Interviewer: The target is a DAC domain-containing protein from Pseudomonadota.

Target sequence: MLTHRSEQLRKILESARAHIPENEFCGIGVVLYLIYDGLPVLPLCSYQEFQKGSSLAEQLAQASLFSNPCHDGFHLISDEFQLTHTNQYLAPPLPSNTSVYSRSKETCGARYMSAQIGSLLPMVSYTGILSDKEGVVIFEDGIEIK

Starting minibinder: NEERVTVYVDHEGRLVLRFETTVPEEEVASLRGMKEFLRDSKRRIRAQLRAAGYSPALIDEVTQKALRAVLQQAAPARERFRRARAARA

The two are predicted to dock like this:
């Protein structure tokens, strides 16, 4: 049975949380992309090297530590679930109207909004965030999925 | 589906990618349809390149360029489809 890609991403984010000490946790943002070329991203920091043999969850955790000065960025994951870029400034084009995405949350941070709008990009499969307040949230086509 | 990917070296030593595809206009009109087409195209292109014996690094590079071309080719088809629907209204 094939594992649904959104559930695989959810499990990876949950696992990454376990590798972050409480005093270092400040959230995680990710983009699962189909095509890297044309993604509206800019690097916030120089690329970090990861320990050989580390899992995707461990890599995401290391890139998201509060002590990392660029921890606010989104991490880019290929459709093969390999971490290809970390700590990217994600700036999706603003939609021309609000009917293309859900606005049901009473509170939305900039990271939540960027992830939601970013999932509207045709080269993006899913976006995801992990926060204390929301836990894991996965977006598909502008809509939060369970 | 009619994706064809050819990779060769020209007389100046440059690596050349030739990519041919047919973009299904109705299918790519919606965002979901576009993403499904890209995902399916990615799978088929990579399978062709793998069967031809290319290295993983080259497969990744060529596939990204081919999919970018698919996305660029789909934009005019999506625009034509939008205009045709508006004209019928």
């Amino acid at each position: 049975m094939l594992t649904h890609r959104s559930e695989q991403l959810r499990k990876i984010l949950e696992s990454a949380r376990a590798h972050i000490p409480e005093n270092e946790f400040c959230g995680i943002g990710v983009v699962l992309y189909l095509i890297y070329d044309g993604l509206p991203v800019l690097p916030l920091c120089s690329y970090q090297e990861f320990q050989k043999g580390s899992s995707l969850a461990e890599q995401l955790a290391q890139a998201s530590l509060f002590s990392n000065p660029c921890h606010d960025g989104f991490h880019l994951i290929s459709d093969e679930f390999q971490l290809t870029h970390t700590n990217q400034y994600l700036a999706p084009p603003l939609p021309s109207n609000t009917s293309v995405y859900s606005r049901s949350k009473e509170t939305c941070g900039a990271r939540y909004m960027s992830a939601q709008i970013g999932s509207l990009l045709p080269m993006v499969s899913y976006t995801g965030i992990l926060s204390d307040k929301e836990g894991v949230v996965i977006f598909e086509d502008g809509i939060e999925i369970k | 589906n009619e994706e064809r990917v050819t990779v060769y070296v020209d007389h100046e030593g440059r690596l050349v990618l030739r990519f041919e595809t047919t973009v299904p206009e109705e299918e790519v009109a919606s965002l979901r349809g576009m993403k499904e087409f890209l995902r399916d195209s990615k799978r088929r292109i990579r399978a062709q390149l793998r069967a031809a014996g290319y290295s993983p690094a080259l497969i990744d590079e060529v596939t990204q360029k081919a999919l970018r071309a698919v996305l660029q080719q789909a934009a005019p088809a999506r625009e034509r489809f939008r205009r045709a629907r508006a004209a019928r209204a």

Designer: None of these binders has been made or assayed, so every structure and binding effect here is a prediction.

Interviewer: What does the first trial, L31F+R68P, do to the binder?

Designer: It scores far below the starting sequence, with no reliable docking. In the parent, binder Leu31 rests against target Leu120, Pro122 and Asp141, while Arg68 forms a salt bridge with target Asp37. Proline may distort the binder's third helix, though either swap could be responsible.

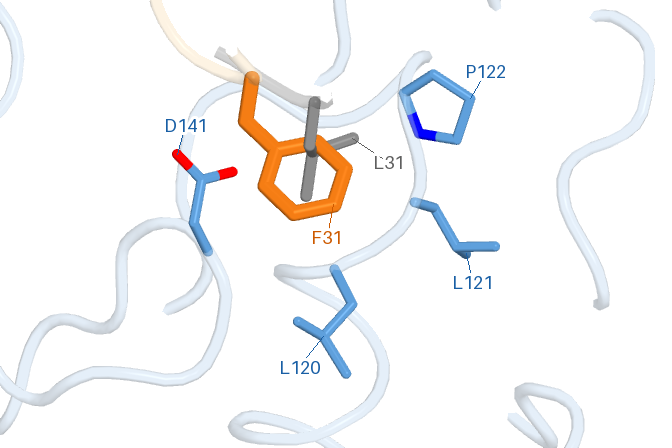
L31F near target Leu120, Pro122 and Asp141, with the old side chain gray, the new one orange and target residues blue. Throughout, dashed lines are the polar contacts of just the one model drawn; only those that persist from model to model count as bonds in the text.

Interviewer: And R68V+R85A?

Designer: It scores level with the parent sequence, which stays. Binder Val68 still touches target Asp37, so the lost salt bridge seems dispensable. Position 85 has no lasting target contact either way.

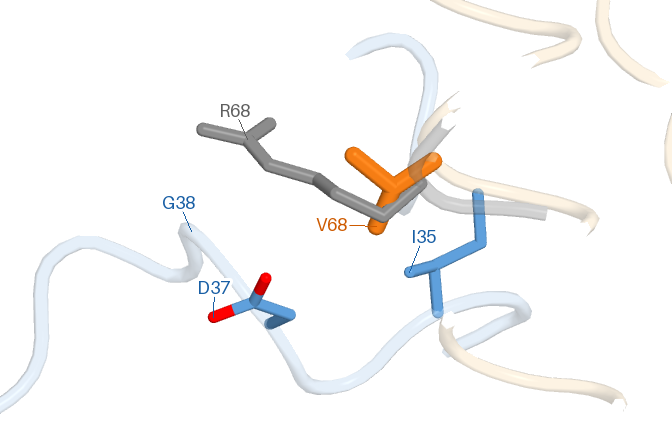
R68V beside target Ile35, Asp37 and Gly38.

Interviewer: What about L38Y+K42H, in the second helix?

Designer: Binding is predicted to be much worse, and the pose becomes uncertain. The parent's Leu38 meets target Ile35, and its Lys42 pairs with target Asp79 and Glu80. Tyrosine may crowd the site, and histidine is shorter than lysine and mostly uncharged, but their effects cannot be separated.

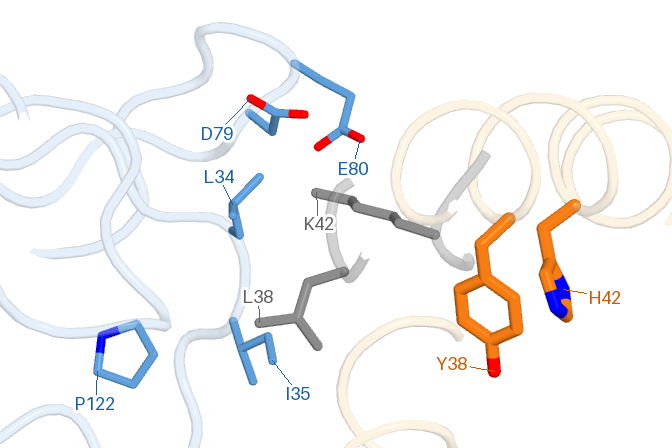
L38Y+K42H, overlaid on the earlier pose, near target Ile35, Asp79 and Glu80.

Interviewer: How does L71Y+P76V fare?

Designer: It is predicted to bind better and becomes the parent sequence. Binder Leu71 touches only target Pro122, whereas Tyr71 also reaches Ile35 and Met123, although binder Arg39 loses its hydrogen bond to target Ser125. The ring plausibly covers more nonpolar surface. Position 76 stays clear of the target, but removing proline could steady the helix, so either swap may contribute.

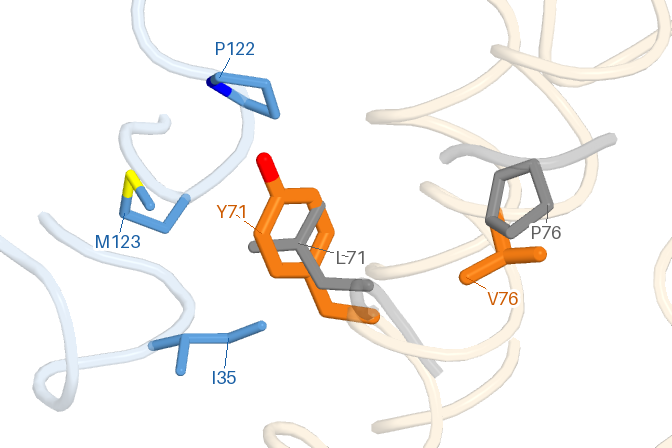
L71Y+P76V, with target Ile35, Pro122 and Met123.

Interviewer: What happens with R46N?

Designer: The score is essentially unchanged, and the swap is not kept. Binder Arg46 has a salt bridge to target Glu80, which Asn46 does not reach. Binder Tyr71 also slips off target Ile35 and Met123, while binder Asp60 no longer sits near the like-charged Glu80, so losses and relief may cancel.

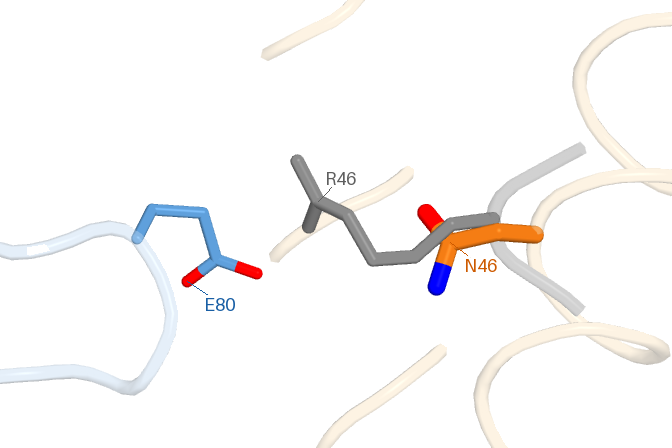
R46N near target Glu80.

Interviewer: And K42I?

Designer: It scores about the same, so the parent sequence stands. Binder position 42 trades its salt bridge with target Glu80 for contact with Asp79. Binder Arg39 regains target Ser125, and Tyr71 loses target Met123. A charge appears unnecessary at 42.

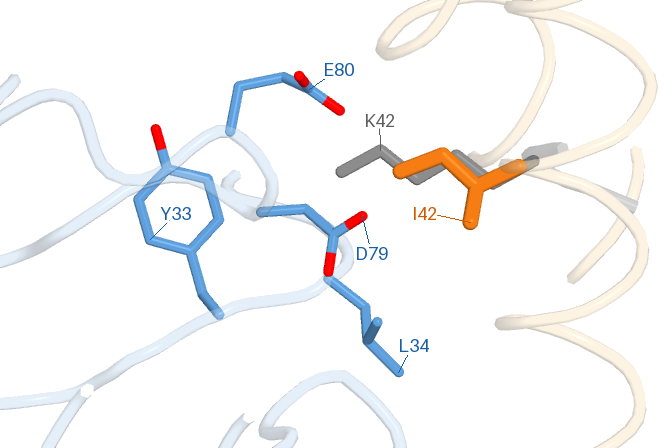
K42I among target Tyr33, Leu34, Asp79 and Glu80.

Interviewer: What comes of K35V+Y71E?

Designer: The model finds it far less likely to bind and cannot place it reliably. Binder Lys35 hydrogen-bonds to the backbone of target Ser119, Leu121 and Val124 and forms a salt bridge with Asp141. Valine can do neither, and Glu71 replaces a ring with a charge beside nonpolar target residues. Either could be costly.

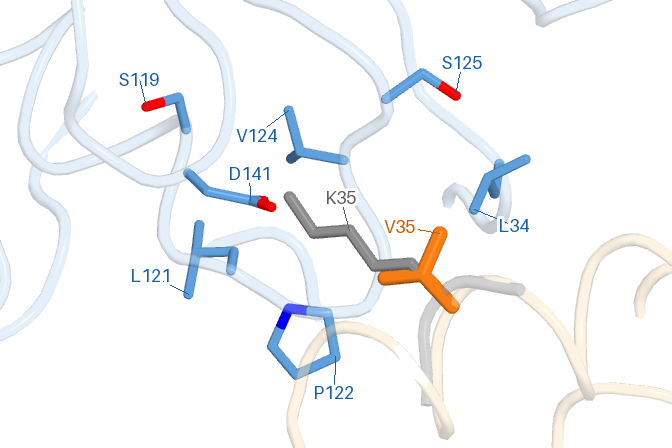
K35V, overlaid on the earlier pose, with target Ser119, Leu121, Val124 and Asp141.

Interviewer: How about R39L?

Designer: It is predicted to weaken binding and is dropped. The contacts do not explain why. Binder Leu39 touches target Leu34 just as arginine does, and the binder even gains an Arg32 salt bridge to target Glu140 and a Lys42 contact with target Asp79.

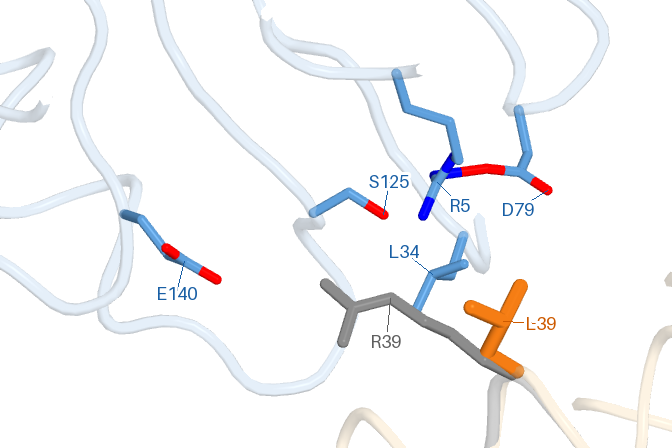
R39L near target Leu34, Ser125 and Glu140.

Interviewer: What does L31F+L38Q do?

Designer: It scores below the parent sequence, and the binder shifts. Its Phe31 now meets target Pro93, Leu121 and Pro122, while Gln38 leaves target Ile35 to hydrogen-bond with the Pro122 backbone. Binder Arg39 moves from target Leu34 to Asp141, and Lys42 and Arg46 lose contacts with target Glu80. The two leucines may help hold this helix in register.

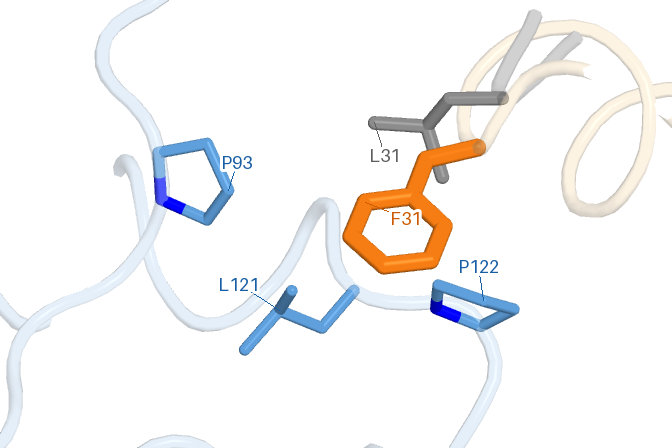
L31F, with the old binder overlaid on the new pose, near target Pro93, Leu121 and Pro122.

Interviewer: And R46A?

Designer: Predicted binding holds steady, and the parent sequence stays. Binder Ala46 gives up all contact with target Glu80. Together with the asparagine result, this suggests that the salt bridge adds little.

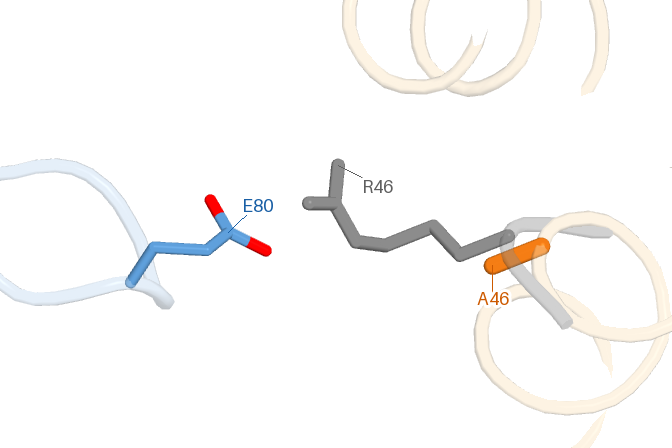
R46A near target Glu80.

Interviewer: What about R68I+Y71W?

Designer: It scores far lower, with no dependable pose. In the parent, Arg68 pairs with target Asp37 and Tyr71 lies across target Ile35, Pro122 and Met123. Since the similar valine is tolerated at 68, I suspect tryptophan's bulk, though this trial does not isolate it.

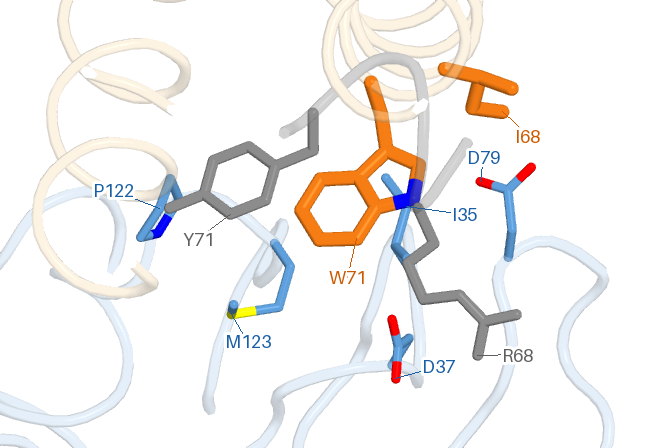
R68I+Y71W near target Ile35, Asp37, Pro122 and Met123.

Interviewer: What is the effect of L67F?

Designer: This swap alone is predicted to weaken binding sharply, leaving the docking unresolved. Binder Leu67 nestles against target Ile35. Phenylalanine is also hydrophobic, so the problem is probably size or shape.

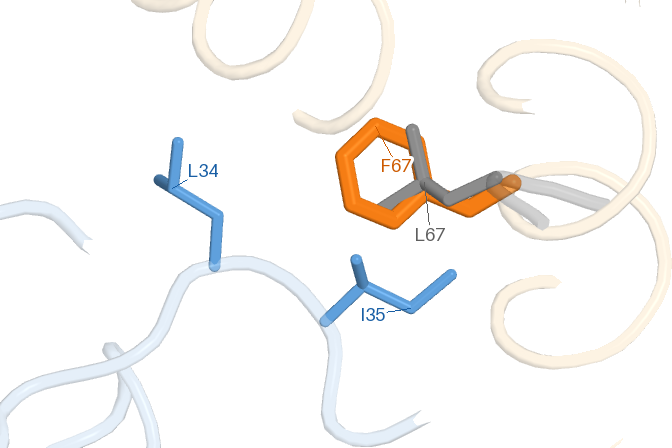
L67F beside target Leu34 and Ile35.

Interviewer: And K35R+L67Q?

Designer: It is much less likely to bind, by the model, and no convincing complex emerges. Binder Arg35 keeps the charge, but its broad tip may not fit the target backbone around lysine's amine. Gln67 puts a polar group where leucine meets target Ile35. Either might be the cause.

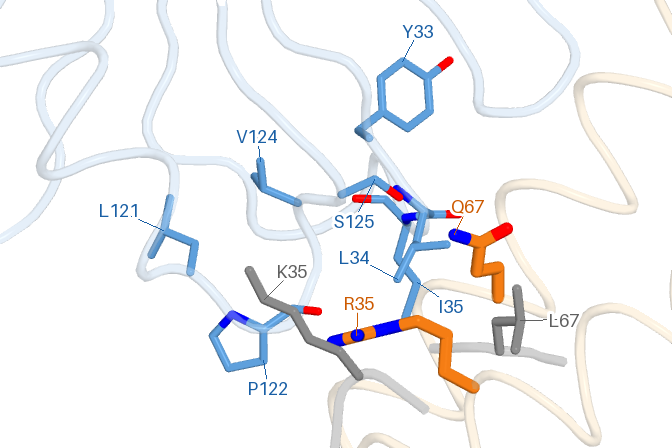
K35R+L67Q, overlaid on the earlier pose, with target Ile35, Leu121 and Val124.

Interviewer: How does D10Y+K42M turn out?

Designer: It scores far above the parent sequence and replaces it. Binder Met42 exchanges the salt bridge to target Glu80 for contact with Leu34 and Asp79. Binder Arg39 recovers target Ser125, while Leu38 loses target Ile35 and Tyr71 loses target Met123. Flexible methionine may reach nonpolar surface that isoleucine misses. Position 10, in the binder's first strand, has no lasting target contact but could affect the fold, so the gain belongs to the pair.

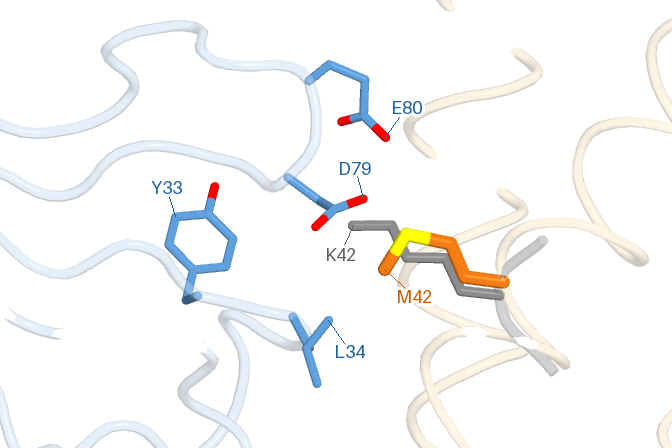
K42M among target Tyr33, Leu34, Asp79 and Glu80.

Interviewer: What about L31I+Y71R?

Designer: It is predicted to bind far worse, and its placement is unreliable. Isoleucine's branching may disturb the fit of binder position 31 against target Leu120 and Pro122. Arg71 brings a charge where tyrosine covers target Ile35 and Pro122. Neither swap can be singled out.

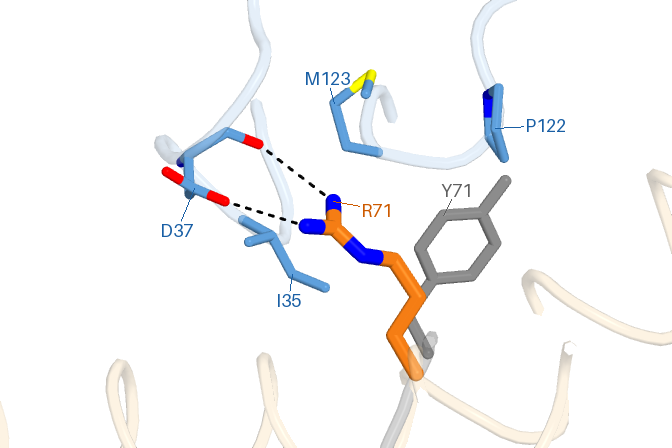
Y71R near target Ile35, Pro122 and Met123.

Interviewer: And K35N+R39Y?

Designer: The score falls far below the parent's, without a trustworthy pose. Binder Asn35 is probably too short for lysine's backbone bonds and lacks the charge to pair with target Asp141. Tyr39 also replaces an arginine that touches target Leu2 and Leu34 and bonds to Ser125, so both may matter.

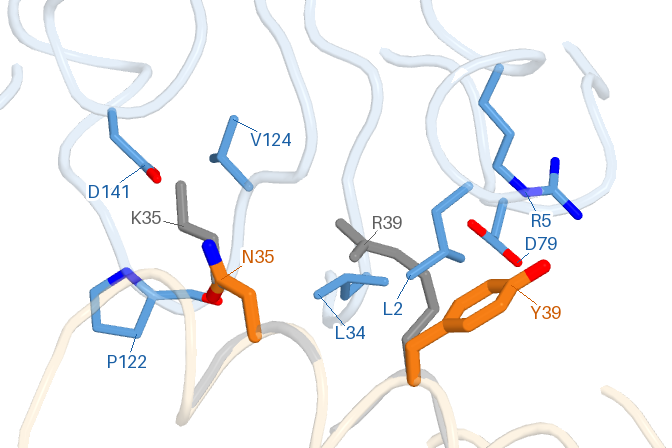
K35N+R39Y, overlaid on the earlier pose, with target Leu2, Leu34, Val124 and Asp141.

Interviewer: What does R68Y do?

Designer: It is predicted to strengthen binding and is kept. Binder Tyr68 loses the salt bridge to target Asp37 but still lies against that residue and Ile35, and binder Leu38 regains target Ile35. As valine brings no gain here, the broad ring may be what helps.

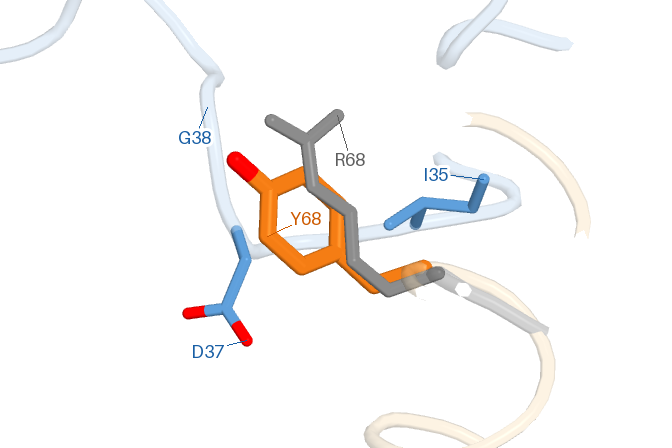
R68Y beside target Ile35, Asp37 and Gly38.

Interviewer: Which design is best overall?

Designer: The one carrying D10Y+K42M+R68Y+L71Y+P76V, which scores far above the start and has a confidently predicted interface.

Final sequence: NEERVTVYVYHEGRLVLRFETTVPEEEVASLRGMKEFLRDSMRRIRAQLRAAGYSPALIDEVTQKALYAVYQQAAVARERFRRARAARA

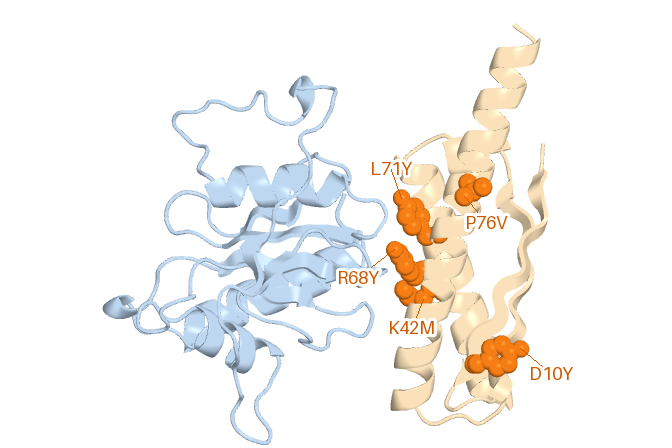
The final complex, with the target pale blue, the binder pale orange and side chains that differ from the start as orange spheres.

Interviewer: What does this target want from a binder?

Designer: The predictions favor two helices set against the target's loops around Ile35 and Pro122. On the binder, they favor leucines at 31, 38 and 67, with Lys35 bonding to the target backbone and Asp141, although 31, 35 and 38 change only in paired swaps. They also favor Arg39 beside target Leu34, Tyr68 over target Ile35 and Asp37, and Tyr71 over target Ile35, Pro122 and Met123. Met42 suits target Leu34 and Asp79, but shares its credit with Tyr10, as Tyr71 does with Val76.

The binder's salt bridges from 42, 46 and 68 appear expendable. The predictions argue against phenylalanine at 67 and leucine at 39 and, less certainly, against replacing Lys35, putting proline at 68, or placing a charge or tryptophan at 71.